Researcher: The target is cystatin-A-like isoform X1 from Dysidea avara, or possibly one domain of it: MTRRKCDPVDPDDPTRFQRCTPPKQATSEIQSIADRVKVDAEKRLGKRFAMYKAIDYETQTVDGLNFKVKVQVSPQTPSYIELVVLRDLMGKYKLIKVESVNS

The starting design is an 88-residue minibinder: NEEEELEREFERILRAARSMSAAERRRIARLLRDQYRAAALFGASEEEILRNFERILRRFAPSLSSAEVQRLMRLLRRAVRRFARAQQ

This is the structural model for those sequences.
């Protein structure tokens, strides 16, 4: 099953969130965001990542910004995780969700 | 520097709301500056930026009337357009 580009944070919100942009190639700024939550991601998955390179990302405007970041975590047979990171209205970063993905 | 200029301009705009204290204005101006920088860096549209500005005002400056919020949003829209032009 292909990765969904973006999901609304709350589909029942009457103020309807902005549609996600198409995936963009990761930048150094996105790598920095992924780095902020790396320890939390490792803890939730019960793993230590051999590598941790952001590949692409999507944004969604919510109360703040959600970043959906695809991160390569193994150099062998590409292994990926997907992060959902919230930058809230106060500029604080929080890992909302992490899961392993195959592509 | 650019961050100080953004913060000062937002603080100046917030003076249009008589119900805000000086401390409240400074706090809100920093939130607007930080939100603007992040959103612009990641390619958010003007409307996306302004939507989050309004959320900041309503959540962190609840003393503002709807009329005050609307007035501030008109001023903030003009400022955001000015900042976008200055970056070209």
């Amino acid at each position: 099953m292909t990765r969904r580009k973006c999901d609304p944070v709350d589909p029942d919100d009457p103020t309807r969130f902005q549609r996600c942009t198409p995936p963009k190639q990761a930048t150094s700024e996105i790598q920095s965001i992924a780095d902020r939550v790396k320890v939390d991601a490792e803890k939730r998955l019960g793993k230590r990542f051999a590598m941790y390179k952001a590949i692409d990302y999507e944004t969604q405007t919510v109360d703040g910004l959600n970043f959906k970041v695809k991160v390569q975590v193994s150099p062998q047979t590409p292994s990926y995780i997907e992060l959902v990171v919230l930058r809230d209205l106060m500029g604080k970063y929080k890992l909302i969700k992490v899961e392993s993905v195959n592509s | 520097n650019e961050e100080e200029e953004l913060e000062r301009e937002f603080e100046r705009i917030l003076r249009a709301a008589r119900s805000m204290s000086a401390a409240e204005r400074r706090r809100i101006a920093r939130l607007l500056r930080d939100q603007y920088r992040a959103a612009a860096l990641f390619g958010a549209s003007e409307e996306e930026i302004l939507r989050n500005f309004e959320r900041i005002l309503r959540r962190f400056a609840p003393s503002l009337s709807s009329a005050e919020v609307q007035r501030l949003m008109r001023l903030l829209r003009r400022a955001v357009r000015r900042f976008a032009r200055a970056q070209q």

How does it sit?

Modeller: Structures and outcomes alike are computed, so treat them as plausible guesses rather than measurements. On the binder's second helix, A38 rests against target R87, L41 against E29, and F42 against E29, I30, I33, Y57 and F67. On its third helix, E48 hydrogen-bonds to target T61, N52 and R55 engage the V62–G64 loop, and I56 and F60 cover L89, with F60 also reaching M90.

Researcher: The first step is A38→E, at the alanine against target R87. What happens?

Modeller: Predicted binding is much weaker, and no reliable pose emerges. Pairing with the arginine might seem attractive, but target L65 and F67 are nearby, and a carboxylate probably fits poorly in such greasy surroundings.

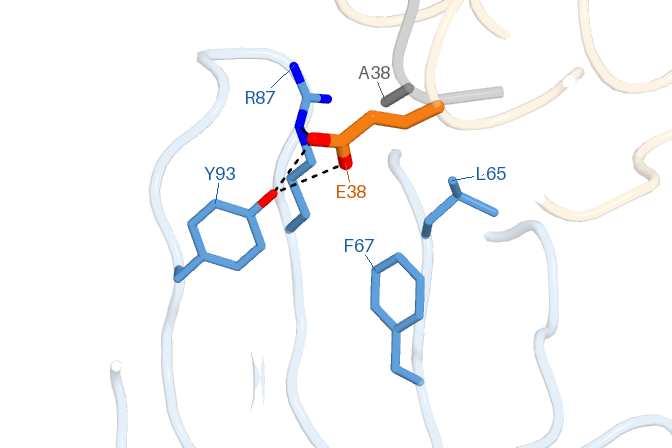
A38→E near target L65, F67 and R87, with the old side chain gray, the new one orange and target residues blue. Each close-up shows one of several predicted models, with close polar atoms joined by dashes; a bond that most other predictions lack is treated as absent in the text.

Researcher: What about A38→V + A39→K? A38 meets target R87, while A39 only grazes L65.

Modeller: The pair is predicted to impair binding, and the binder's placement becomes uncertain. Lysine may bring unwelcome charge beside L65, though this step cannot separate the mutations.

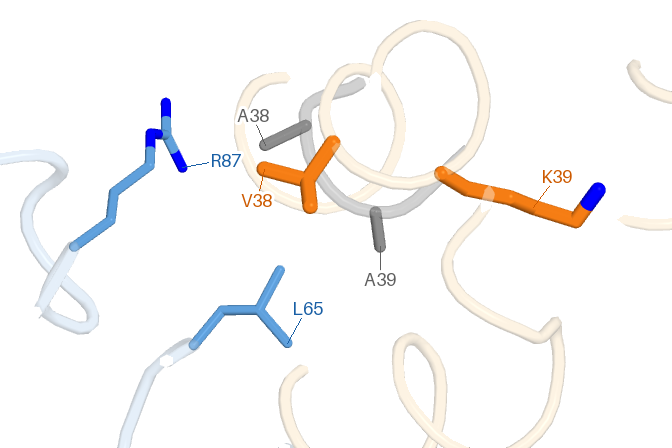
A38→V + A39→K with target L65 and R87.

Researcher: Next is R27→W + S45→L. R27 brushes target M90, and S45, in a binder loop, has no lasting partner.

Modeller: Predicted affinity is essentially unchanged. W27 still just brushes M90, and L45 skims target R19. Both seem too peripheral for extra hydrophobic bulk to matter.

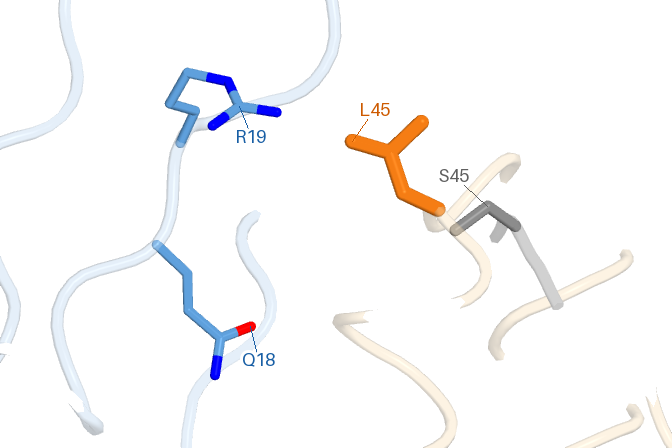
S45→L with target Q18 and R19.

Researcher: And L41→G + R55→K? L41 lies on target E29, while R55 forms a salt bridge with D63 and a hydrogen bond to V62's backbone.

Modeller: This is predicted to be harmless, though no gain. G41 leaves E29, binder F42 loses I33, and K55 keeps the salt bridge without the backbone bond. The lost contacts apparently contribute little, so the starting design remains the running best.

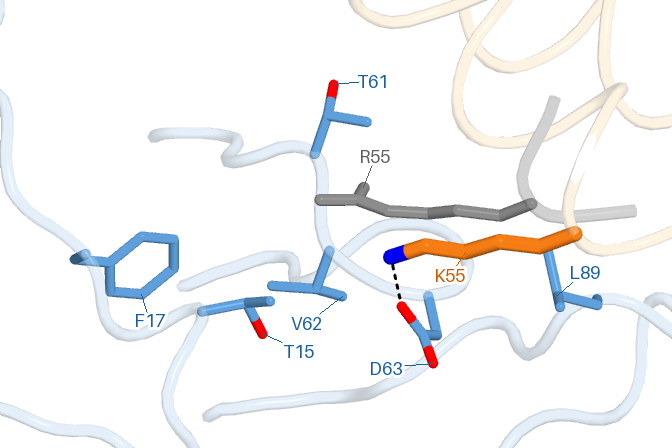
R55→K with target V62, D63 and L89.

Researcher: How does L31→D + R51→S fare? L31 lightly touches target L89 and M90, and R51 makes no persistent contact.

Modeller: Predicted affinity decreases sharply, with no dependable pose. Aspartate could be costly beside those nonpolar residues, or either mutation could unsettle the binder's own helices.

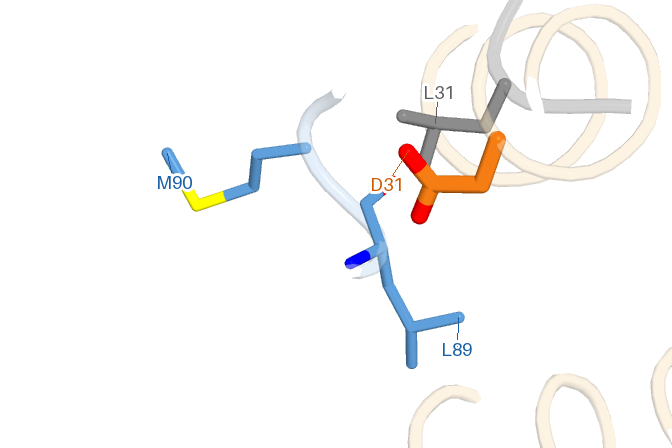
L31→D with target L89 and M90.

Researcher: Now take A38→V + A40→R. A38 is against target R87, and A40 has no regular partner.

Modeller: These are predicted to boost binding greatly, and they become the running best. V38 keeps the R87 contact, R40 has no steady partner, and binder F42 now reaches target L65. Valine plausibly fills the space better, although R40 could help indirectly. Since valine also appeared alongside K39, the lysine looks the likelier cause of that earlier loss.

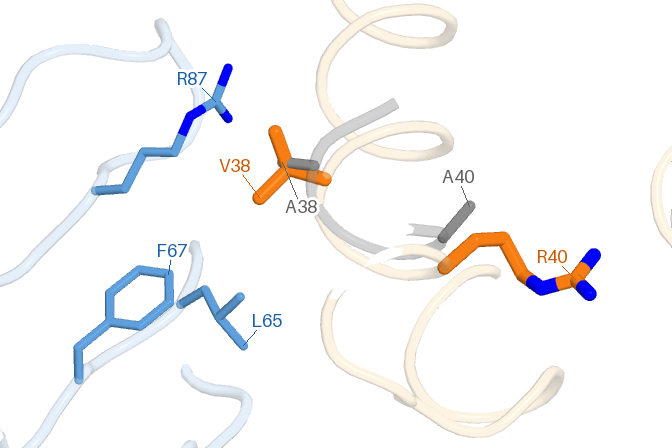
A38→V + A40→R with target L65, F67 and R87.

Researcher: Building on V38 and R40, what does D34→E + N52→H do? D34 grazes target R87, while N52 touches L89 and hydrogen-bonds to the backbone of V62 and G64.

Modeller: It is predicted to diminish binding severely, leaving the pose unresolved. Asparagine's compact amide suits that loop backbone, and a histidine ring may not reproduce the geometry. E34 could share the blame.

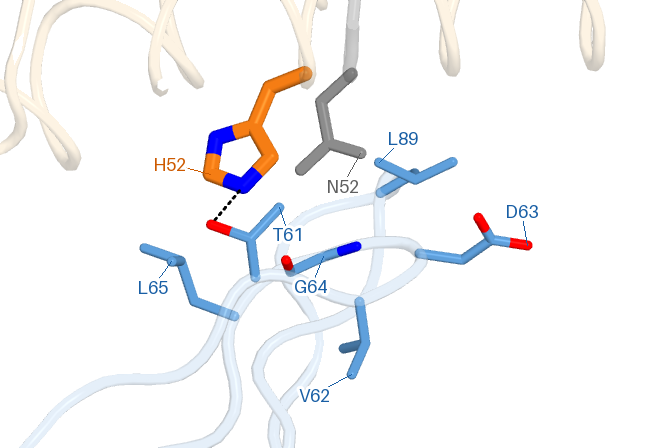
N52→H with target V62, G64 and L89.

Researcher: Consider F42→T + E48→T. In the running best, F42 nestles among target I30, I33, Y57, T59, L65 and F67, and E48 lies against T61.

Modeller: Predicted binding is far weaker, and the binder shifts. T42 merely skims K24 and Y57, T48 loses the target, and binder N52 loses its bond to V62. A new salt bridge from binder R37 to target E29 does not compensate. Threonine is probably too small and polar for the hydrophobic patch under F42.

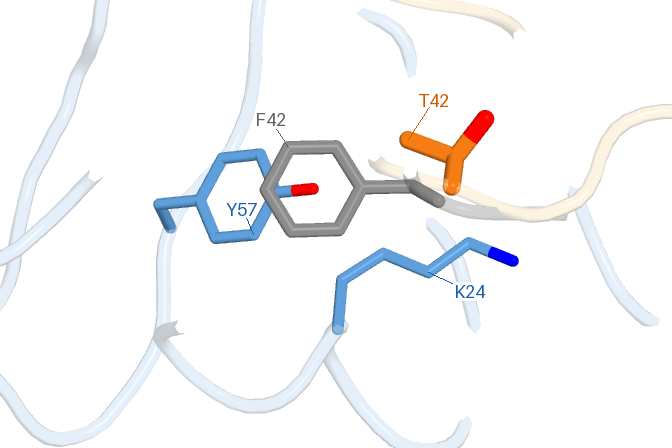
F42→T with target K24 and Y57, the old binder overlaid on the new pose.

Researcher: What of D34→Y + V38→E? D34 is in slight contact with target R87, and V38 sits against it.

Modeller: The combination is predicted to be very harmful, with no credible placement. Glutamate at 38 gave a similar result alone, so it may suffice to explain this, and the tyrosine's effect stays unknown.

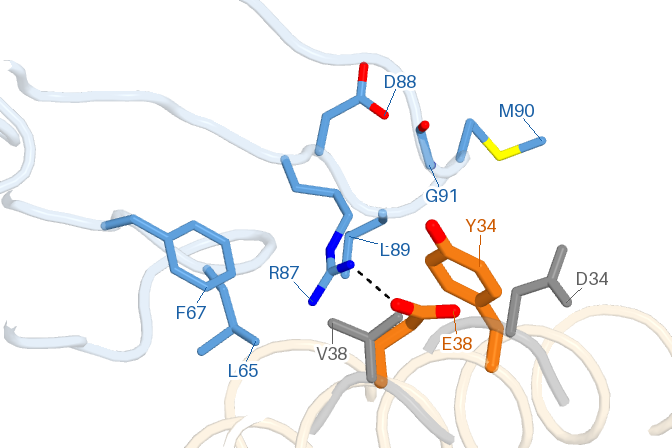
D34→Y + V38→E with target L65, F67 and R87.

Researcher: Then comes D34→S + F60→Y. D34 grazes target R87, and F60 covers L89 and M90.

Modeller: Predicted affinity decreases. Yet S34 hydrogen-bonds to R87, Y60 keeps both partners, binder E48 bonds to T61, and binder R59 pairs with D63. These contacts don't explain the loss, and added polar bonds evidently guarantee nothing.

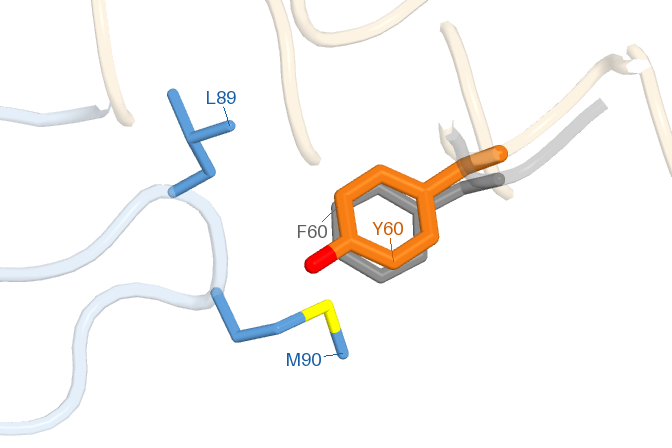
F60→Y with target L89 and M90.

Researcher: Suppose V38→D + F42→R, replacing the valine on target R87 and the ring among I30, Y57, F67 and their neighbours?

Modeller: That is predicted to impair binding heavily, and no trustworthy pose remains. Both mutations put charge where nonpolar side chains sat, probably forcing it to shed water without adequate compensation.

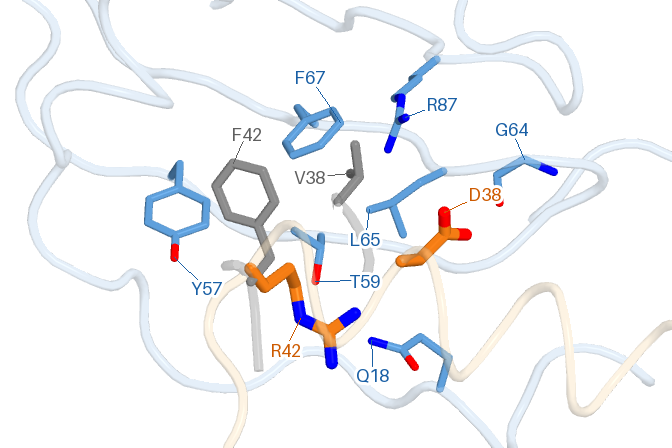
V38→D + F42→R with target Y57, L65, F67 and R87.

Researcher: What about E48→D alone, shortening the side chain on target T61?

Modeller: Predicted binding stays about level. D48 touches and hydrogen-bonds to T61, and binder R59 forms a salt bridge with D63. Either acid seems to serve here, and the running best keeps glutamate.

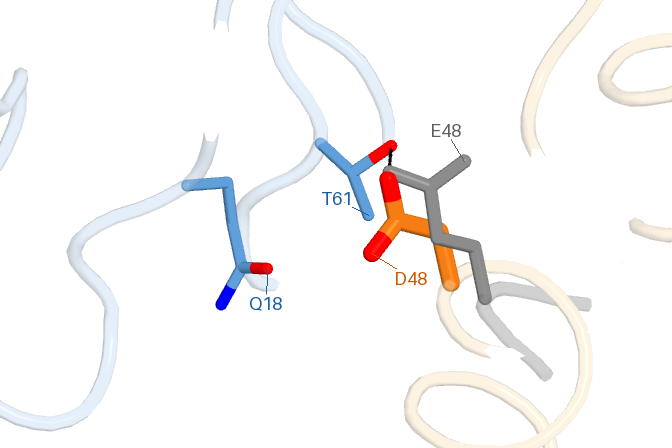
E48→D with target Q18 and T61.

Researcher: And F42→L + E48→D? F42 spans the patch around target Y57 and F67, and E48 meets T61.

Modeller: Predicted affinity decreases steeply. D48 bonds to T61 again, but L42 retains only I30 and F67. Because E48→D alone was neutral, this points to the leucine. Being hydrophobic appears insufficient without the ring's breadth.

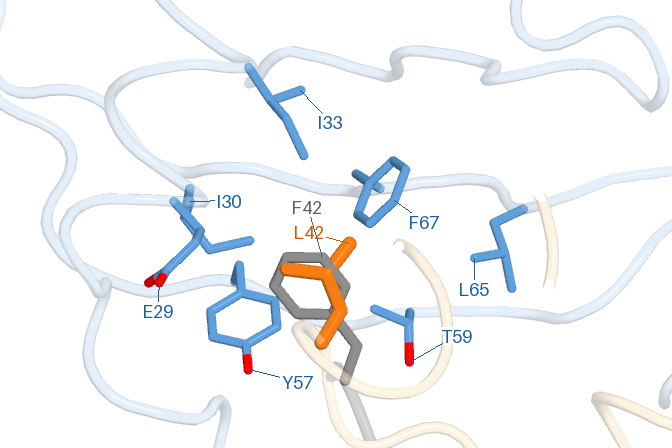
F42→L with target I30, Y57, L65 and F67.

Researcher: How about L31→E by itself? The leucine only brushes target L89 and M90.

Modeller: It is predicted to diminish binding drastically, and the pose is in doubt. Together with the aspartate result, this suggests that acid is unwelcome here. A light contact can still matter, perhaps by sheltering nonpolar surface or supporting the binder's fold.

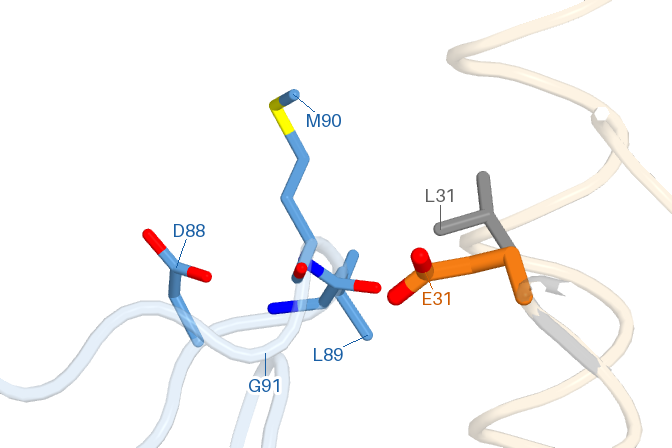
L31→E with target L89 and M90, the variant overlaid on the earlier design's pose.

Researcher: Next, F42→H + I56→V. F42 occupies the patch around target F67, and I56 leans on L89.

Modeller: Predicted binding is much weaker, without a convincing pose. Histidine keeps a ring but is smaller and more polar, which fits the other losses at 42. Valine may also cover L89 less well.

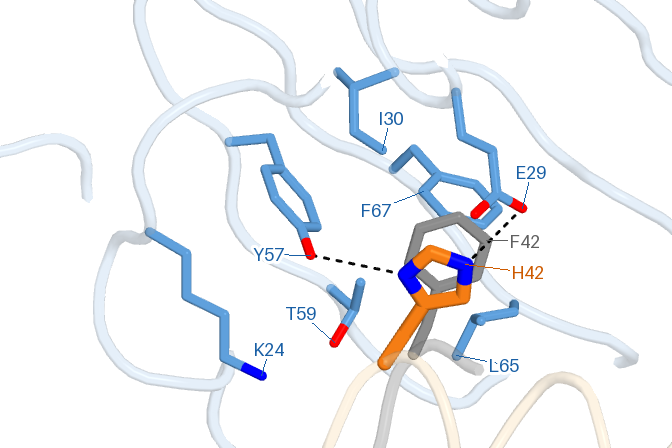
F42→H with target I30, Y57, L65 and F67.

Researcher: What does L41→R do? In the running best, L41 hardly touches target E29.

Modeller: It is predicted to improve binding, and it is carried forward. R41 lies along E29 and forms a salt bridge with it. Leucine seemed dispensable here, whereas arginine offers the reach and charge to complement the glutamate.

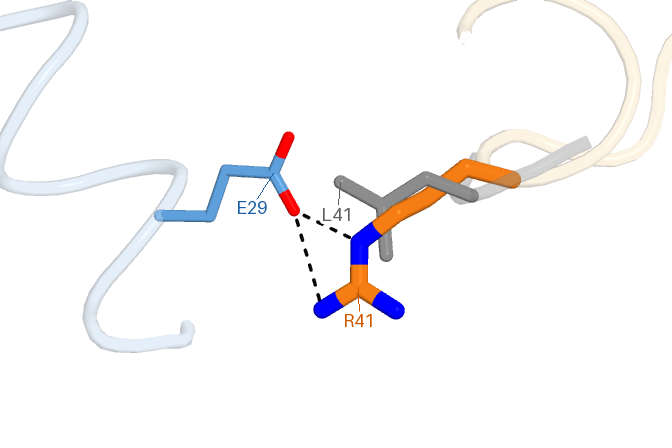
L41→R with target E29.

Researcher: With R41 in place, what about A39→L + R55→K? A39 now has no consistent partner, and R55 engages target D63 and the V62 backbone.

Modeller: Predicted affinity increases, making this the running best. L39 settles against target L65, K55 keeps the D63 salt bridge but loses the backbone bond, and binder Q35 gains a hydrogen bond to R87. The new leucine pairing is the likelier source, since K55 appeared earlier in a neutral pair, but neither mutation is isolated.

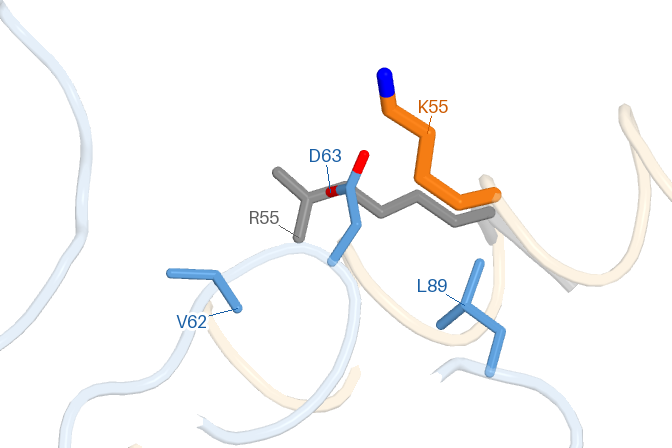
R55→K with target V62, D63 and L89.

Researcher: And E46→D, at a binder residue with no stable target contact?

Modeller: Predicted binding hardly changes. D46 also stays clear of the target, so side-chain length probably matters little there. The running best keeps E46.

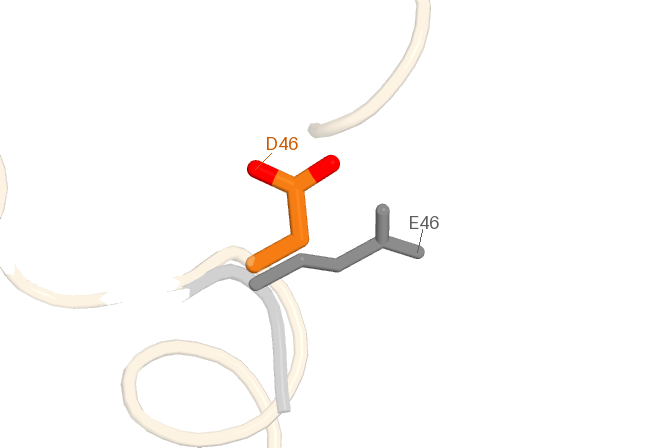
E46→D, with no target residue near enough to draw.

Researcher: Which design comes out best overall?

Modeller: The one carrying A38→V + A39→L + A40→R + L41→R + R55→K. Its predicted binding is far stronger than the starting design's, and its modelled interface is confident.

Its sequence is: NEEEELEREFERILRAARSMSAAERRRIARLLRDQYRVLRRFGASEEEILRNFEKILRRFAPSLSSAEVQRLMRLLRRAVRRFARAQQ

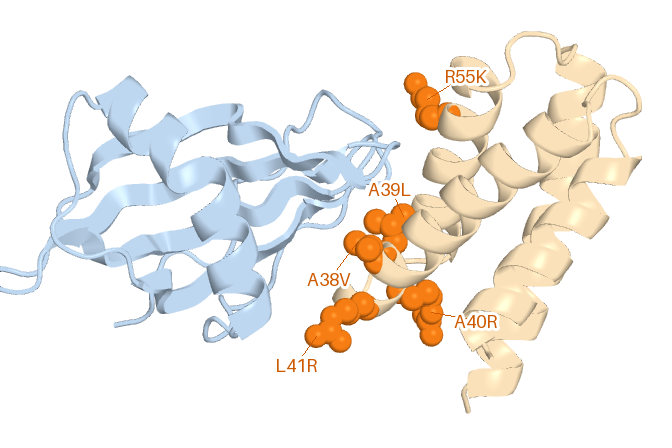
The final complex, with the target pale blue, the binder pale orange and side chains that differ from the start as orange spheres.

Researcher: So what does this target want from a binder?

Modeller: The predictions favor a hydrophobic centre with matched polar groups around it. Binder position 42 suits phenylalanine, spread across target I30, Y57, T59, L65 and F67. Beside it, they favor valine at 38 against R87 and leucine at 39 against L65, though each arrived with another mutation. Nonpolar L31, I56 and F60 cover target L89 and M90.

Around that centre, they favor arginine at 41 for target E29, arginine or lysine at 55 for D63, and keeping N52 for the backbone of V62 and G64. In the final model, binder R59 also pairs with D63 and Q35 bonds to R87, while either acid at 48 seems to suit T61.

They argue against acids at 31 or 38, probably lysine at 39, and smaller, polar or charged replacements for F42. Extra bulk at peripheral positions 27 and 45 brings no predicted gain.